# A nanobody against the helical face of a tetratricopeptide repeat protein

The surface covered by this nanobody was a largely helical patch of tyrosines and isoleucines on a tetratricopeptide repeat protein from sulfur-oxidizing symbionts. All structures and outcomes described here were predicted by a model, and none was measured.

Target sequence: MLKKMTLDELKAELNAINSSDNHTRKIEICTQILELIPEEAKDDKFKAFNDRGSTYANLGEYQKAINDYYQSIQ

Starting nanobody: EVQLQASGGGLVQAGGSLRLSCAASRSIASFFFLGWYRQAPGKQRELVASIFHNGQIIYPDSVKGRFAISRDNAENTVYLQMNSLKPEDTAVYYCNTITRGGAEFWGQGTQVTVSS

Backbone model:
Amino acid sequence: MLKKMTLDELKAELNAINSSDNHTRKIEICTQILELIPEEAKDDKFKAFNDRGSTYANLGEYQKAINDYYQSIQ
Amino acid sequence: EVQLQASGGGLVQAGGSLRLSCAASRSIASFFFLGWYRQAPGKQRELVASIFHNGQIIYPDSVKGRFAISRDNAENTVYLQMNSLKPEDTAVYYCNTITRGGAEFWGQGTQVTVSS
Repeated sequence: MLKKMTLDELKAELNAINSSDNHTRKIEICTQILELIPEEAKDDKFKAFNDRGSTYANLGEYQKAINDYYQSIQ
Repeated sequence: EVQLQASGGGLVQAGGSLRLSCAASRSIASFFFLGWYRQAPGKQRELVASIFHNGQIIYPDSVKGRFAISRDNAENTVYLQMNSLKPEDTAVYYCNTITRGGAEFWGQGTQVTVSS
């Protein structure tokens, strides 16, 4: 059973693990943040897409990284 | 419309170096993505170097430390410096751009052949 986290809790965890190699958790958090933020929250969108893109790049998932970086500037 | 012209390929012995150039028909200063890909016969095209709009540069592990991407905005040109070349680097190399508007453009390839 998946526990739903609030946006504030997700942001706090992302900041706490930002320097870690826990790529799977970083992707999960960024994806959940993107599902919760409103369309007009551009700063939050930029950060979540950019962080997920960087994590995909570290995993060698280069097409996914490119797609996320592109979304971060929309 | 952006036209890309790749050049600088050729035949080189293993351990050698080549520098590829990709001249763009328009300014590249504001592009979202500048990249080099390669494709060997019978294989899927793969990324070998990229520069993003924020200056971030990404290399796959297979070329990291041997290849270097750069750009000259005044000349509208993207470069790929390839050092310590191996026979497995043999491929057609393509340059690619994505504009901030999402339009994607590809250059014609330039053949790189690395002999043992």

Residues are numbered sequentially along each chain, without an antibody numbering scheme. In the starting complex, the nanobody's CDR1 and CDR2 loops met target I66, Y69 and I73, while CDR1 also touched target Y70 and the CDR3 backbone hydrogen-bonded to it. Framework residues L47 and P60 joined CDR2 against target Y62.

All mutations were in the nanobody. Each trial was built on and compared with the reference, the best design up to that point, initially the starting sequence.

## Trial 1: F33->A and G101->S

After F33->A and G101->S, the binder showed a predicted loss in affinity. In the reference, F33 of CDR1 rested on target I66, and the backbone of G101 in CDR3 hydrogen-bonded to target Y70. The variant could not be placed reliably, so its contacts were unknown, although alanine has little of phenylalanine's reach.

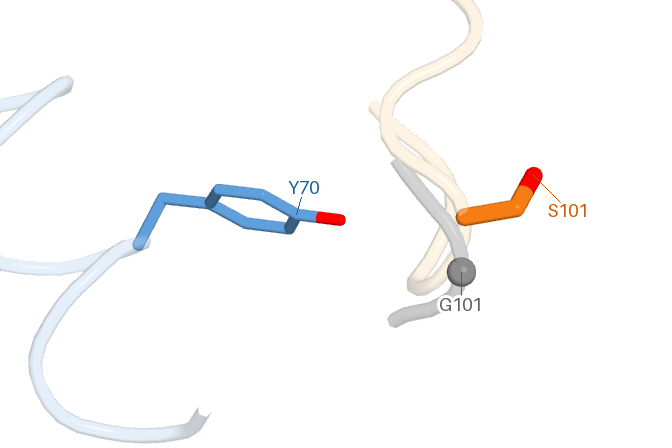
G101->S beside target Y70, with the old side chain gray, the new one orange and target residues blue, as in all close-ups. In every panel, a dashed line is a polar contact in that particular model; a bond that most other predictions lack is treated as absent in the text.

## Trial 2: F33->P and Y59->R

With F33->P and Y59->R, engagement was predicted to be impaired, and no dependable binding geometry emerged. Proline removed the ring that had met target I66 and may have constrained CDR1. Arginine added charge at a CDR2 position that had only grazed target Y62.

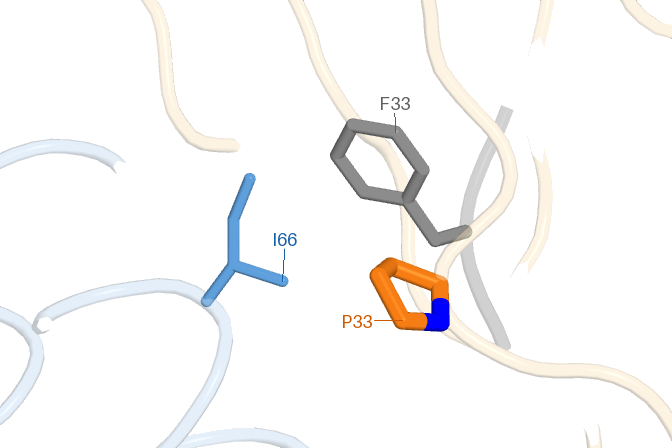
F33->P beside target I66.

## Trial 3: Y59->W and G102->V

The Y59->W, G102->V variant came out behind the reference in predicted affinity, with its placement uncertain. Tryptophan enlarged a residue marginal to target Y62. Valine, being branched, may have restricted the CDR3 backbone where G102 had hydrogen-bonded to target Y70.

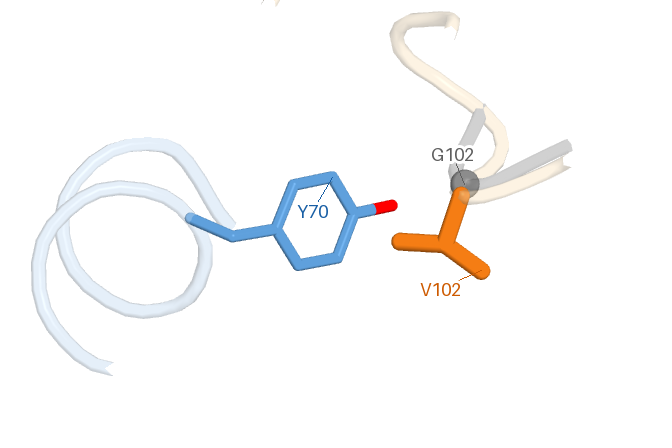
G102->V near target Y70, with the variant overlaid on the reference pose.

## Trial 4: N54->S and I58->Y

N54->S and I58->Y brought a loss in computed affinity. Within CDR2, N54 had scarcely reached target N50, whereas I58 lay against target Y62. A tyrosine may have fitted that space poorly, but the model offered no trustworthy arrangement to confirm it.

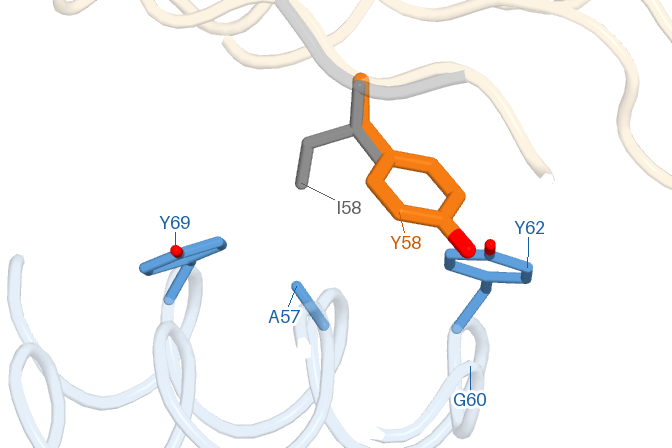
I58->Y among target A57, G60, Y62 and Y69, overlaid on the reference pose.

## Trial 5: F52->M and G101->M

When the binder took on F52->M and G101->M, its modelled engagement weakened. F52 of CDR2 had bridged target I66 and Y69 with a rigid, flat ring, which flexible methionine may not have replaced. The other methionine added bulk at a backbone contact with target Y70. The variant's position was unresolved.

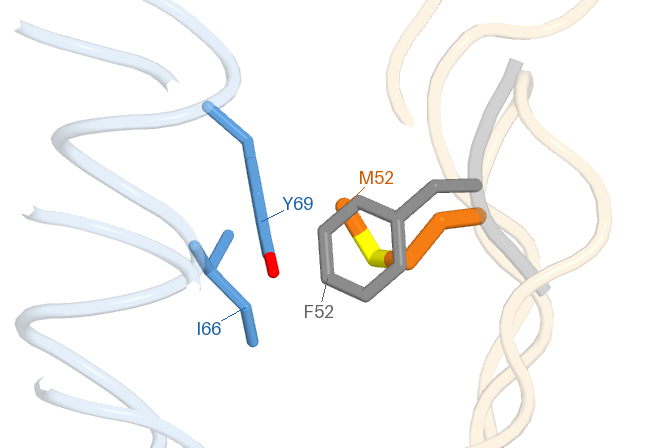
F52->M beside target I66 and Y69.

## Trial 6: G101->R and G102->L

Set against the reference, the G101->R, G102->L variant fell behind in predicted affinity and lacked a convincing pose. Both glycines had bonded to target Y70 through the main chain. Glycine permits conformations that other residues resist, so the loop may have lost a shape suited to that tyrosine.

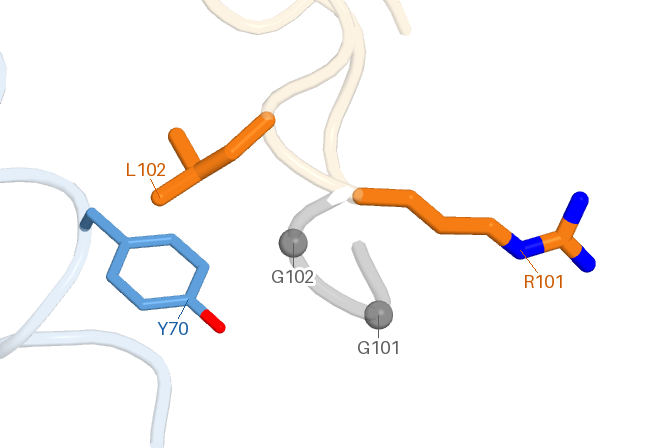
G102->L and G101->R near target Y70.

## Trial 7: F32->V and F33->I

After F32->V and F33->I, expected affinity dropped. In CDR1, F32 had nestled against target Y69, Y70 and I73, and F33 against target I66. Both replacements remained hydrophobic, which suggested that ring size or shape mattered somewhere in this pair, though the variant was not confidently located.

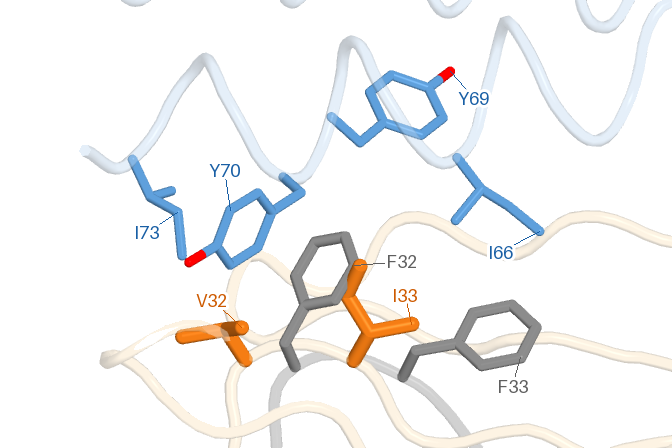
F32->V and F33->I facing target I66, Y69, Y70 and I73.

## Trial 8: F32->W and N54->S

With F32->W and N54->S, binding was predicted to suffer, and no reliable complex emerged. Tryptophan kept an aromatic ring but may have been too large for the site among target Y69, Y70 and I73. Serine, at the faint contact with target N50, could also have contributed.

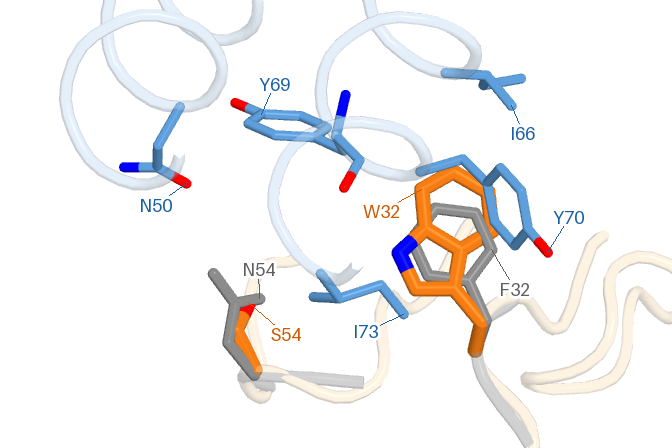
F32->W and N54->S with target N50, I66, Y69, Y70 and I73, overlaid on the reference pose.

## Trial 9: F33->S and G101->R

The F33->S, G101->R variant trailed the reference in computed affinity. A small polar residue replaced the ring on target I66, and a long charged one replaced a glycine bonded to target Y70. With the binder's orientation uncertain, neither could be singled out.

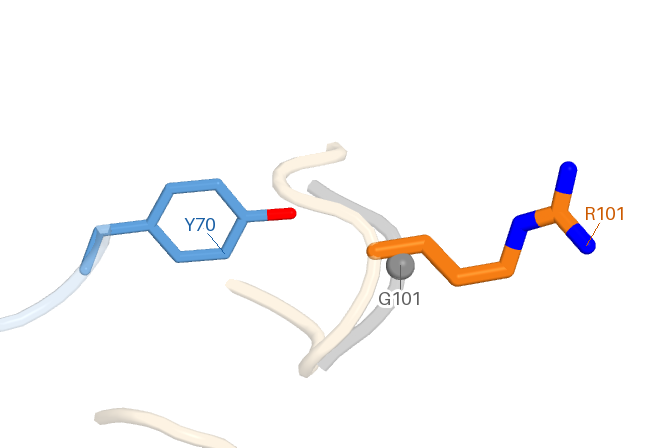
G101->R near target Y70, overlaid on the reference pose.

## Trial 10: F52->R and I58->F

Following F52->R and I58->F, the binder lost predicted affinity and had no well-defined placement. Arginine introduced charge where a nonpolar ring had covered target I66 and Y69, plausibly a poor exchange. Phenylalanine enlarged the side chain facing target Y62.

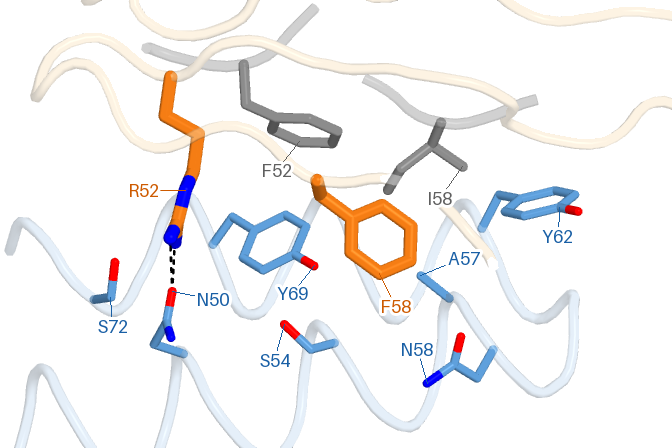
F52->R and I58->F with nearby target residues, including A57, Y62 and Y69.

## Trial 11: H53->Y and R100->M

When the binder took on H53->Y and R100->M, its predicted engagement was greatly enhanced. Y53 in CDR2 lay against target I73, as histidine had. M100 in CDR3 kept the backbone hydrogen bond to target Y70 and added contact with target I73. Fuller nonpolar cover of that isoleucine was a plausible cause, though the credit could not be divided. Both mutations entered the reference.

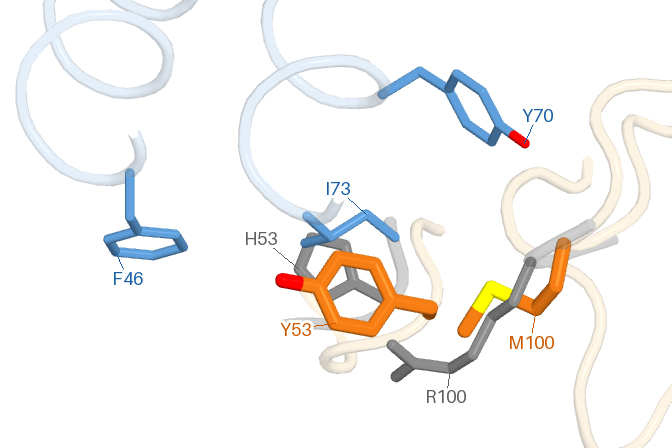
R100->M and H53->Y around target F46, Y70 and I73.

## Trial 12: I58->L and G101->E

The I58->L, G101->E variant came out far behind the new reference in predicted affinity. Leucine shifted the branch point of the side chain facing target Y62, while glutamate added bulk and charge at a backbone bond to target Y70. No credible pose showed which mattered.

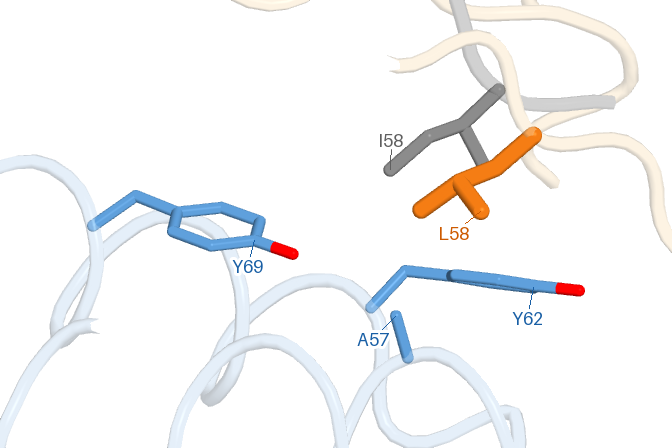
I58->L beside target A57, Y62 and Y69.

## Trial 13: N54->D and Q56->K

After N54->D and Q56->K, the binder showed a gain in predicted affinity. Q56 of CDR2, hydrogen-bonded to target Y69 at the start, only brushed it in the reference, whereas K56 lay against it. Lysine's long chain and positive tip can both suit an aromatic ring. Position 54 had no stable target contact before or after, although an indirect effect remained possible. Both mutations were carried forward.

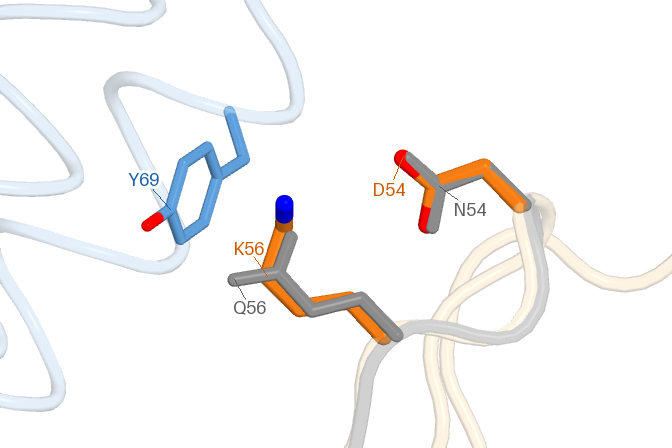
Q56->K and N54->D, shown with target Y69.

## Trial 14: Y53->D and I98->L

With Y53->D and I98->L, modelled engagement was severely impaired. D53 lost the contact with target I73, as might be expected of a short, charged side chain. In CDR3, I98 had skimmed target I66, and L98 settled against target Y70, but this evidently did not rescue the variant.

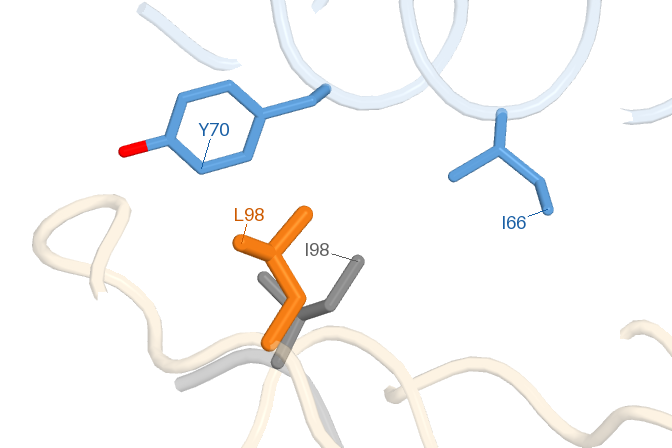
I98->L beside target I66 and Y70.

## Trial 15: K56->I and M100->K

The K56->I, M100->K variant fell far short of the reference in computed affinity. The shorter I56 no longer held contact with target Y69. K100 retained the backbone bond to target Y70 but lost target I73. Arginine had also lacked that contact, suggesting that methionine's uncharged chain suited the isoleucine better.

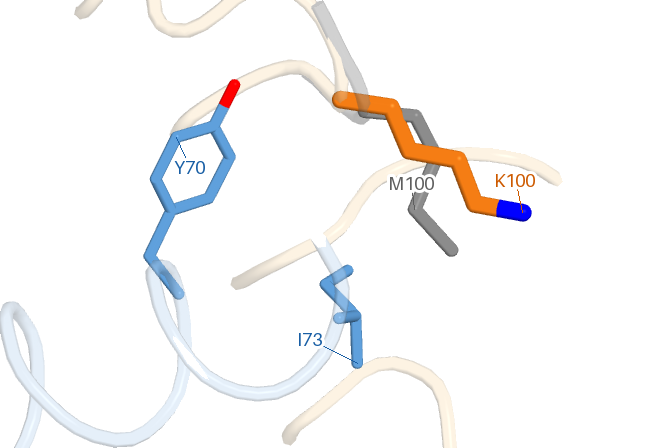
M100->K beside target Y70 and I73.

## Trial 16: F33->V and G102->W

F33->V and G102->W led to a predicted loss in affinity. V33 did not maintain contact with target I66. W102 spread across target I66, N67 and Y70, but the backbone hydrogen bond to Y70 disappeared. The added surface apparently did not repay what was lost.

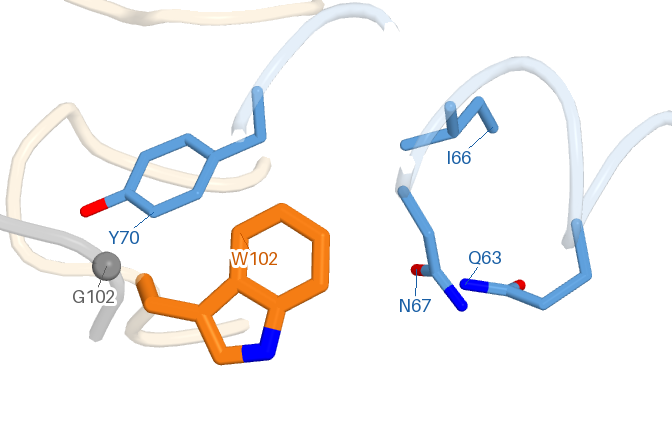
G102->W among target Q63, I66, N67 and Y70.

## Trial 17: F33->S and F52->L

Once the binder carried F33->S and F52->L, its expected engagement was reduced. Both smaller residues lost contact with target I66. L52 still touched target Y69, and the binder's I58 now reached it too, so uncovering I66 seemed the likeliest cost.

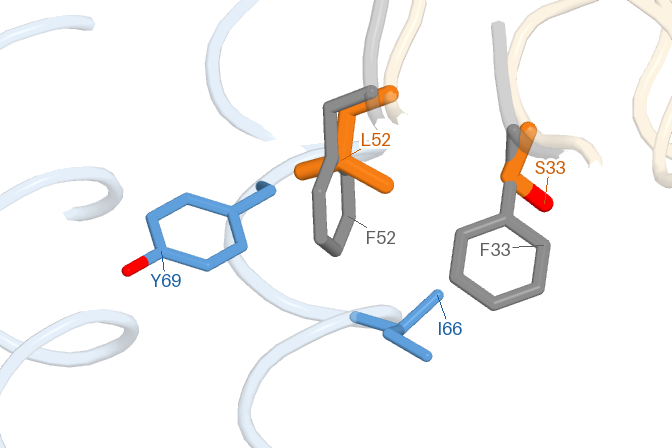
F52->L and F33->S facing target I66 and Y69.

## Trial 18: F52->Y and K56->E

The F52->Y, K56->E variant lagged far behind in predicted affinity and could not be positioned with confidence. Tyrosine added a hydroxyl to the ring bridging target I66 and Y69, and glutamate reversed the charge beside target Y69. Either could have disturbed this patch.

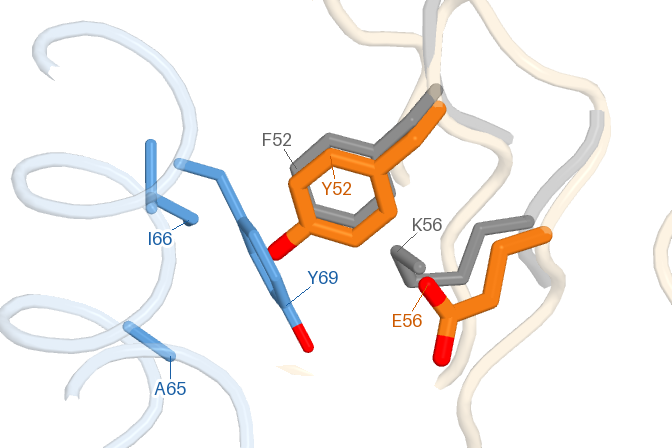
F52->Y and K56->E near target A65, I66 and Y69.

## Trial 19: Y53->F and G102->A

After Y53->F and G102->A, the binder showed a large loss in predicted affinity. F53 still met target I73, and A102 kept the backbone bond to target Y70 while adding nonpolar contact with it. The contacts did not explain the result, which left the missing hydroxyl and reduced loop freedom as untested possibilities.

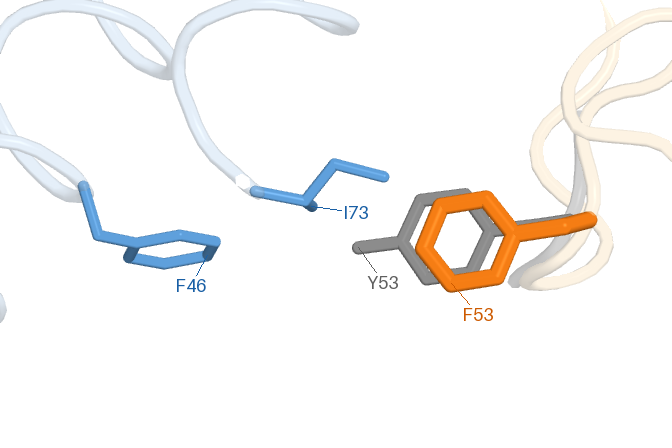
Y53->F beside target F46 and I73.

## The resulting design and the target's preferences

The best design was that of trial 13, carrying H53->Y, N54->D, Q56->K and R100->M. It was predicted to bind far better than the start, with moderate confidence in its interface.

Final nanobody: EVQLQASGGGLVQAGGSLRLSCAASRSIASFFFLGWYRQAPGKQRELVASIFYDGKIIYPDSVKGRFAISRDNAENTVYLQMNSLKPEDTAVYYCNTITMGGAEFWGQGTQVTVSS

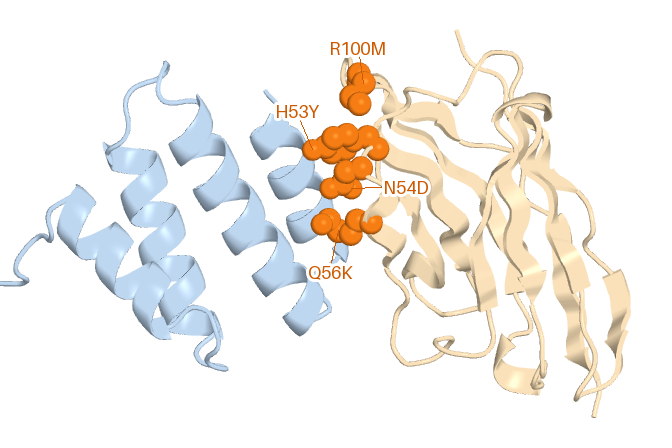
The final complex, with the target pale blue, the binder pale orange and side chains that differ from the start as orange spheres.

The predictions favored close, mostly nonpolar cover of the target's helical face. Binder F32, F33 and F52 supplied rings against target I66, Y69, Y70 and I73. Binder Y53 and M100 flanked target I73, and the long, positive K56 lay on target Y69. Binder L47, I58 and P60 covered target Y62, while the backbone of binder residues 100 to 102 hydrogen-bonded to target Y70.

The predictions argued against resizing or replacing the binder's phenylalanines, altering I58, placing charge at 53 or 100, or giving G101 or G102 a side chain, even one that added contacts. Because every trial changed two residues, these preferences remained inferences from paired mutations.